Client: The target is a flagellar protein from Bacillaceae, possibly one domain of it: MFMKDFGICSRCGQMTYIAYDFCRNCYNEEEETIHEIKTYLRTHPRANAMDISSGTGISISKITRLIKNGMIV

The starting design is an antibody Fv: VH: EVQLEESGGGLVTPGGSLRLSCAASGYSFSDYDMSWVRQTPEKRLEWVAFIRYDGIEKSYPDTVKGRFTISRDDAKNTLYLQMSSLQSEDTAMYYCTRGSSGGFKYWGRGTTLTVSS VL: QAVVTQESALTTSPGETVTLTCRSSTGAIGDDYHANWVQEKPDHLFTGLIGATSNRRAGVPVRFSGSLIGGKAALTITGAQTEDEAIYFCALSRGTNSVFGGGTKLTVL

Here is the predicted structure of the unmutated complex.
Amino acid sequence: MFMKDFGICSRCGQMTYIAYDFCRNCYNEEEETIHEIKTYLRTHPRANAMDISSGTGISISKITRLIKNGMIV
Amino acid sequence: EVQLEESGGGLVTPGGSLRLSCAASGYSFSDYDMSWVRQTPEKRLEWVAFIRYDGIEKSYPDTVKGRFTISRDDAKNTLYLQMSSLQSEDTAMYYCTRGSSGGFKYWGRGTTLTVSS
Amino acid sequence: QAVVTQESALTTSPGETVTLTCRSSTGAIGDDYHANWVQEKPDHLFTGLIGATSNRRAGVPVRFSGSLIGGKAALTITGAQTEDEAIYFCALSRGTNSVFGGGTKLTVL
């Protein structure tokens, strides 16, 4: 169950209900991205952020942010 | 929902030029690598261009290198393919796809290029 | 300038396990290459199933799996269903460059 608060989505700027600083649409995109990164790491356990970016096609800045926020080990 | 929509295809004479566009929505366009893939009349798929999420790295197969240029406009969520010196073997359905060497998950509907006298 | 080779056609039945293969002309698929699997259904409907040889993309049914078998990339469908009738393309990627195979037409009767 997501915690809900009324605020401004950090990604799209909409004023709506948010969880983890994002609205529902932007949060669902984050879940897909996390899935792709975790799936890659399962078969490439020594990959660093640059390796993950090359292997998934996801920006280094997004990967680094997800790691820093504890969403990926 | 991720959506990719190609446009700009048409009929071109040999030696001509054309620019394809791909409108992207439903995801953070600036965070993902993009590619162009074409399907020939013989139903073969050919990768024809790659661009990294930041627009710095681009690559092409030898068959189109020097004639095709991929670019992106992140403010408009749009991918482009500028094609020049077109020949009959460039006739194909052109698809934009979200992906890189790690996969090609989402594809557009395609836009047709026909190069004929 | 590798040539990527796939079976041209395979036939299976609902509930059966079928394996499609993908081979490079330059030898066994190793550390330098990743295999990707793309499904084409009628009216030019393309969907990526597998990236990085074995990474099933989000939303792809679990019956699809990717692997390396004997130096070839393989797509295995465990318990094929009638809606799996399609053309399956393998793409071998090295860095940012990709080469597609000729595709395998899978018939499910």

How does it sit on the target?

Consultant: All structures and binding outcomes here are computed, not measured. Numbering is sequential along each chain; binder residues carry VH or VL, and unprefixed residues are the target's.

The Fv covers an acidic helical stretch, where VH R98 and VH K105 form salt bridges with E32, and VL R57 with E36. VH D31 and VH D33 pair backbone to backbone with loop residues S59 and G57.

Client: What do VH Y27->W, VH D31->R, VH R98->I and VL N55->A do together?

Consultant: Predicted affinity decreases sharply, and no reliable pose emerges. The original residues lie against E29, bridge to K62, bridge to E32 and hydrogen-bond to T43, respectively. An arginine near K62 may be repelled, but this step isolates no cause.

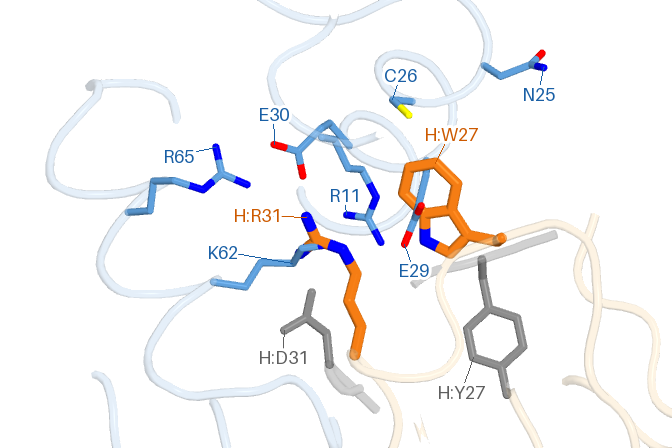
VH D31->R and VH Y27->W are overlaid on the earlier pose near E29 and K62, with old side chains gray, new ones orange and target residues blue. Throughout, dashed lines are the polar contacts of just the one model drawn; a bond that most other predictions lack is treated as absent in the text.

Client: And VL A58->H, in CDR-L2?

Consultant: This is expected to enhance affinity. Alanine touches only H35, while histidine rests against both H35 and E32, so the ring probably covers more of the helix. This design becomes the running best.

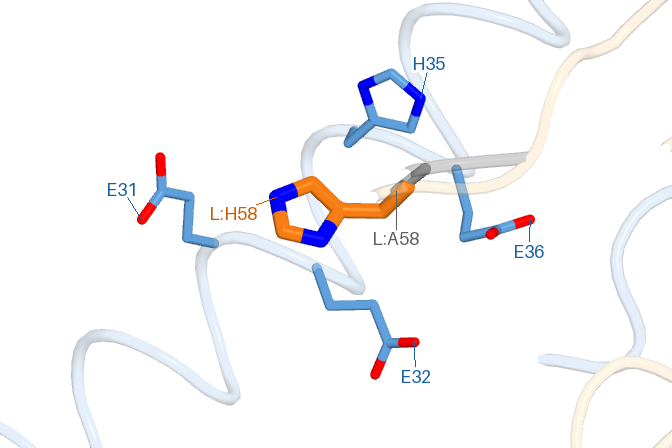
VL A58->H is shown with E31, E32, H35 and E36.

Client: What about VL S54->D, in the same loop?

Consultant: Computed binding goes down, so serine stays. It only grazes T43, whereas aspartate presses against it and adds a hydrogen bond. The contacts don't explain the loss, though partly burying a charge may cost more than the bond returns.

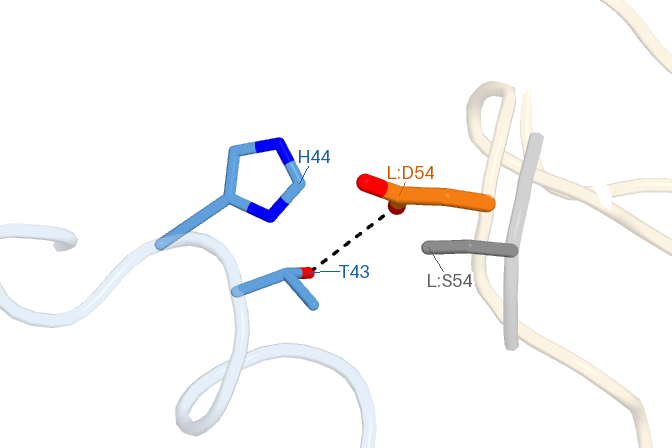
VL S54->D appears beside T43 and H44.

Client: How do VH D31->K, VH Y32->I, VH Y53->M and VH S101->Q fare?

Consultant: They are predicted to be very damaging, and the variant cannot be placed with confidence. In the running best, these positions supply the K62 salt bridge, contact with I58, and hydrogen bonds to S59, T33 and the S54 backbone. Reversing the charge beside K62 is again one suspect among several.

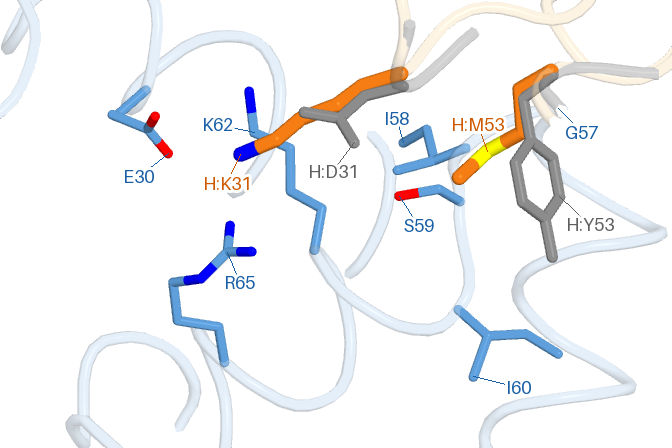
VH D31->K and VH Y53->M are overlaid on the earlier pose near S59, I60 and K62.

Client: What happens with VH E57->L, in CDR-H2?

Consultant: Predicted affinity decreases steeply, leaving no dependable pose. The glutamate has no stable contact with the target, so contacts offer no explanation. It might support the antibody's own loop.

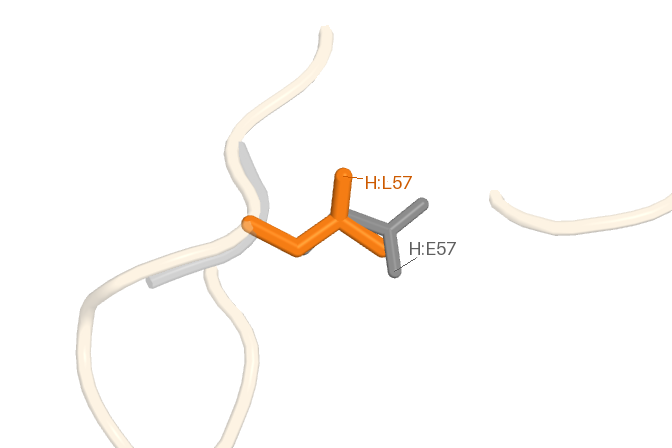
VH E57->L is overlaid on the earlier pose, with no target residue close enough to draw.

Client: And VH Y32->R, in CDR-H1?

Consultant: That substitution is predicted to boost binding and joins the running best. Arginine keeps tyrosine's hydrogen bond to T33 and its contact with I58, and adds a salt bridge to E36. Its long stem apparently stands in for the ring while its charge suits the acidic helix. VH S101 also settles against T56.

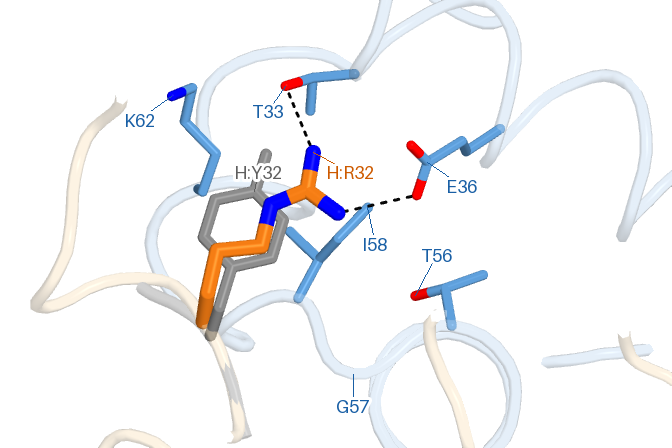
VH Y32->R is shown with T33, E36 and I58.

Client: What comes of VH Y27->H, VH S28->W, VH K105->S and VH Y106->K?

Consultant: Computed binding goes up, and all four are carried forward. In CDR-H1, VH H27 lies against C12 and C26, and its backbone hydrogen-bonds to R11 and E29. VH W28, replacing a serine that hardly reaches the target, takes over the packing against E29 from VH Y27. VH D31 gains a salt bridge to R11.

In CDR-H3, VH S105 gives up the E32 salt bridge, but VH K106 forms one in place of tyrosine's hydrogen bond and packing. The broader footprint may explain the gain, though no single substitution can take the credit.

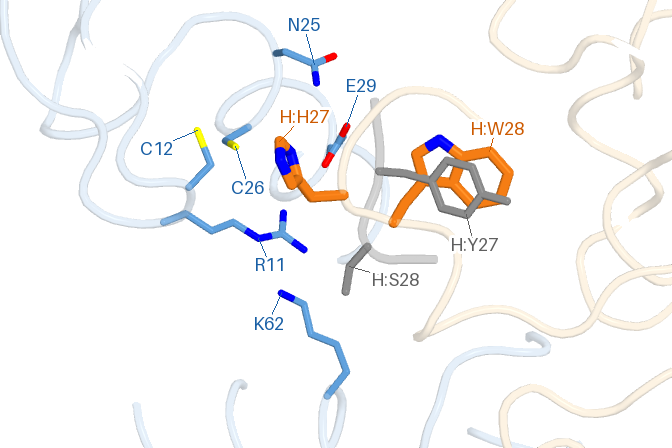
VH Y27->H and VH S28->W appear with R11, C12, C26 and E29.

Client: How about VH H27->Y, VH Y53->D, VH S101->D and VL R56->L?

Consultant: This set is expected to reduce affinity greatly, and it yields no trustworthy pose. At stake are VH H27's contacts, VH Y53's packing against I58 and S59, and a hydrogen bond from the VL R56 backbone to H35. Two extra carboxylates may also suit this partly acidic site poorly.

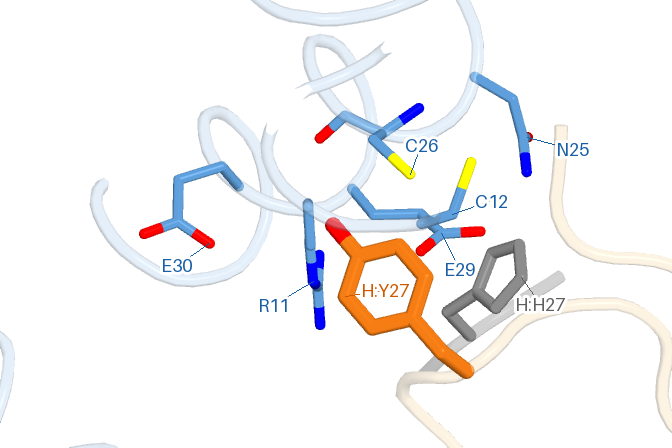
VH H27->Y is overlaid on the earlier pose near R11, C12, C26 and E29.

Client: What does VH R98->I do alone?

Consultant: It is predicted to diminish binding. This CDR-H3 arginine now bridges both E32 and E36, while isoleucine makes no lasting contact. The salt bridge between VH D31 and R11 also disappears. Positive charge facing those glutamates seems valuable, and arginine stays.

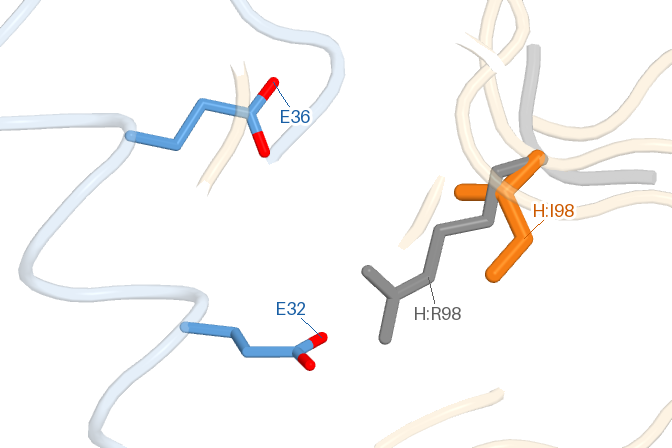
VH R98->I is shown with E32 and E36.

Client: And VH D33->I, in CDR-H1?

Consultant: Computed binding goes down a long way. Isoleucine keeps both the backbone pairing and the packing with G57. Elsewhere, VL R56 loses its hydrogen bond to H35 and VH Y53 gains one to S53. Those shifts hardly account for so large a drop; perhaps aspartate helps organize the binding loops.

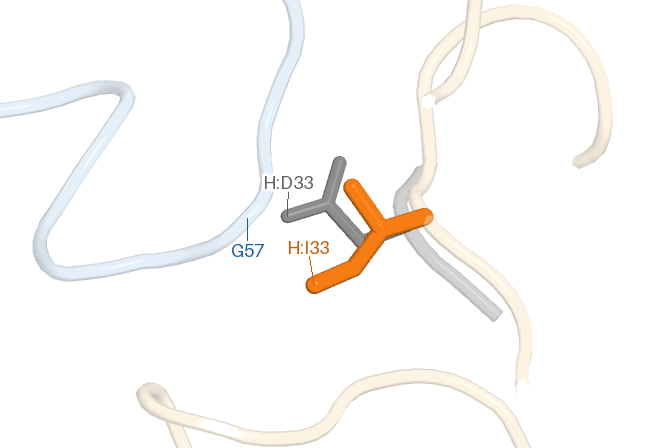
VH D33->I appears beside G57.

Client: What about VH D31->N?

Consultant: Predicted affinity decreases. Asparagine preserves the hydrogen bonds to S59 and the contact with K62, but cannot form the R11 salt bridge. VH R98 also loses its bridge to E32. Because the two side chains are nearly the same shape, the negative charge is probably what counts.

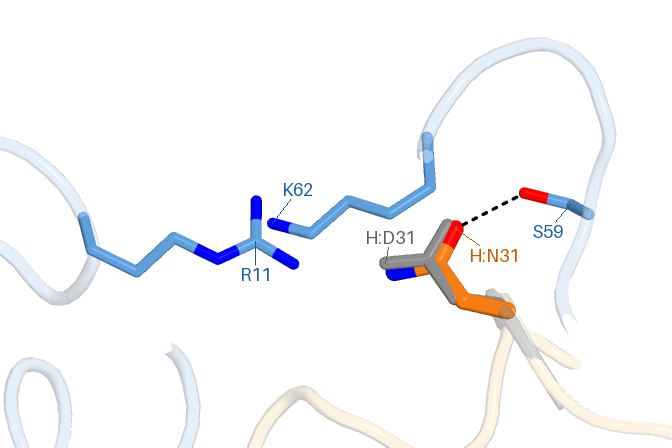
VH D31->N is shown with R11, S59 and K62.

Client: How does VL S54->Q compare?

Consultant: It is predicted to be tolerated, with binding about level, and is not carried forward. Glutamine touches T43 more fully than serine does. As with aspartate here, more contact brings no computed benefit, though a neutral side chain seems to avoid the penalty.

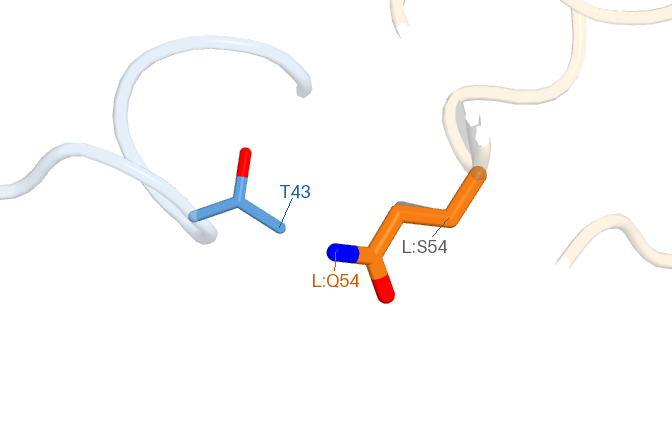
VL S54->Q appears beside T43.

Client: And VH S101->A, in CDR-H3?

Consultant: Computed binding is essentially unchanged, so the running best stands. Serine only skims the stretch from S54 to G57, and alanine rests against T56. The hydroxyl looks dispensable.

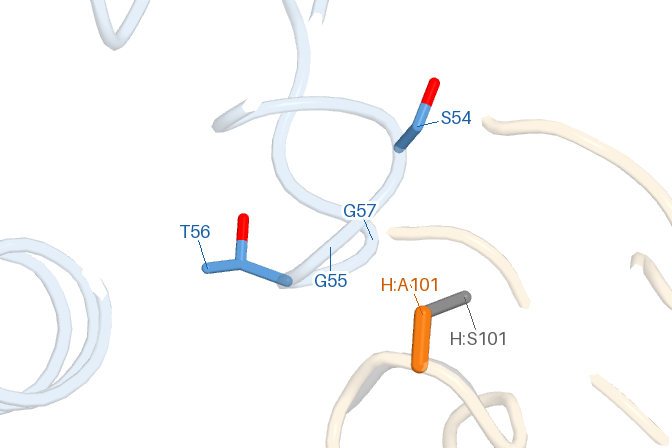
VH S101->A is shown with S54, G55, T56 and G57.

Client: What follows from VH W28->K?

Consultant: This step is expected to reduce affinity. Tryptophan lies against E29, whereas lysine merely brushes R11, and VH H27 loses its hold on R11, C12 and C26. New salt bridges from VH R32 and VH R98 to E29 don't compensate. The large ring may help position its neighbour, and it stays.

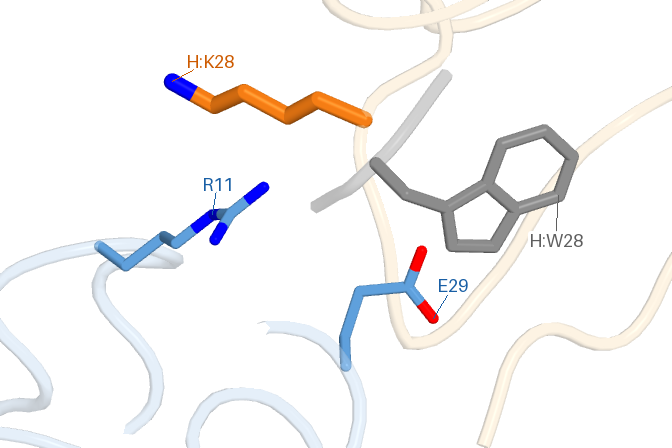
VH W28->K appears with R11 and E29.

Client: What about VH D31->N, VH R32->A, VH D33->S and VL R56->K together?

Consultant: They are predicted to diminish binding severely, with no credible pose. The three CDR-H1 residues otherwise link R11, T33, E36 and the loop from G57 to S59, while VL R56 bonds to H35. VH D31->N is already unfavorable alone; the others' shares cannot be separated.

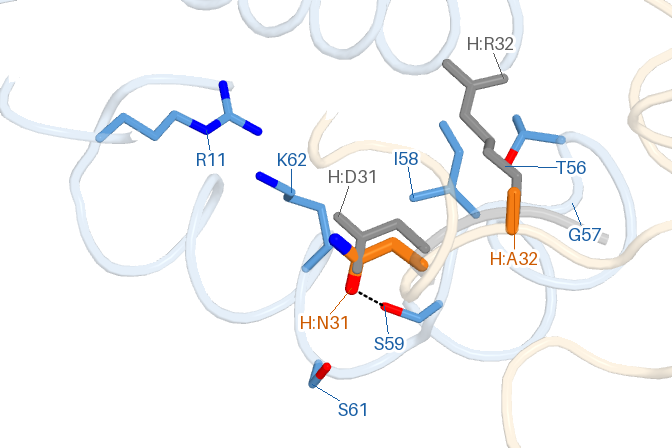
VH D31->N and VH R32->A are shown with R11, G57, I58, S59 and K62.

Client: And VH H27->Y, VH R32->Y, VH S100->G and VH K106->Y?

Consultant: Predicted affinity decreases markedly. VH Y27 keeps none of histidine's contacts. VH Y32 and VH Y106 hydrogen-bond to T33 and E32, but lack the salt bridges to E36 and E32. Neither residue at VH position 100 engages the target steadily. The result fits a preference for positive charge along the helix without isolating it.

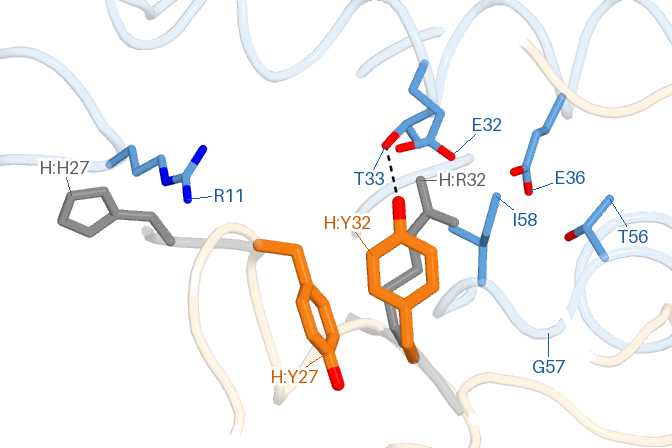
VH R32->Y and VH H27->Y appear with R11, T33, E36 and I58.

Client: What does VH Y53->F do, in CDR-H2?

Consultant: Predicted affinity holds about steady, and tyrosine is retained. Phenylalanine still meets S59 but no longer I58, suggesting that neither the hydroxyl nor that contact contributes much.

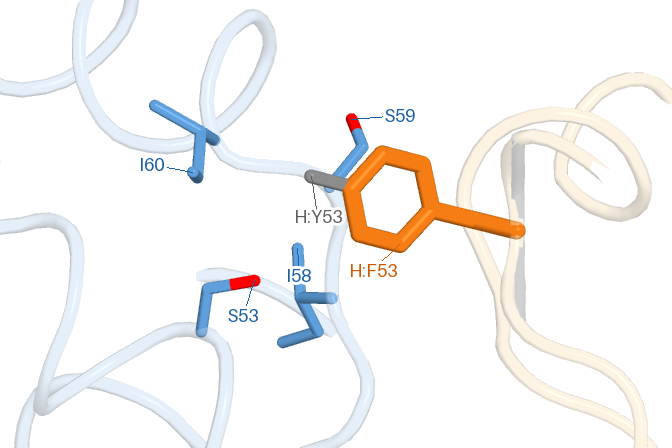
VH Y53->F is shown with S53, I58, S59 and I60.

Client: Which design is best overall?

Consultant: The one combining VL A58->H, VH Y32->R, VH Y27->H, VH S28->W, VH K105->S and VH Y106->K. Its interface is confidently modelled, and its predicted binding is far better than the starting design's: VH: EVQLEESGGGLVTPGGSLRLSCAASGHWFSDRDMSWVRQTPEKRLEWVAFIRYDGIEKSYPDTVKGRFTISRDDAKNTLYLQMSSLQSEDTAMYYCTRGSSGGFSKWGRGTTLTVSS VL: QAVVTQESALTTSPGETVTLTCRSSTGAIGDDYHANWVQEKPDHLFTGLIGATSNRRHGVPVRFSGSLIGGKAALTITGAQTEDEAIYFCALSRGTNSVFGGGTKLTVL

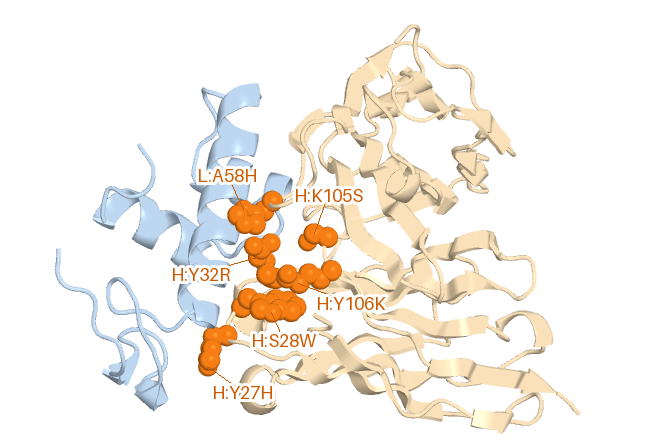
The whole final complex shows the target in pale blue, the binder in pale orange and side chains that differ from the start as orange spheres.

Client: So what does this target want from a binder?

Consultant: The predictions favor long, positive side chains facing E32 and E36, supplied by VH R32, VH R98, VH K106 and VL R57. Near R11 and K62 they favor the opposite charge, at VH D31, which together with VH D33 also pairs with the target loop's backbone. Rings extend the interface: VL H58 against E32 and H35, VH W28 against E29, and VH H27 against C12 and C26, although that histidine is never assessed alone.

There is latitude for phenylalanine at VH 53, alanine at VH 101 and glutamine at VL 54. The predictions argue against removing the charge at VH 31 or VH 98, placing lysine at VH 28, or placing aspartate at VL 54. They strongly disfavor the hydrophobic replacements of VH D33 and VH E57, two residues that appear to matter more than their contacts suggest.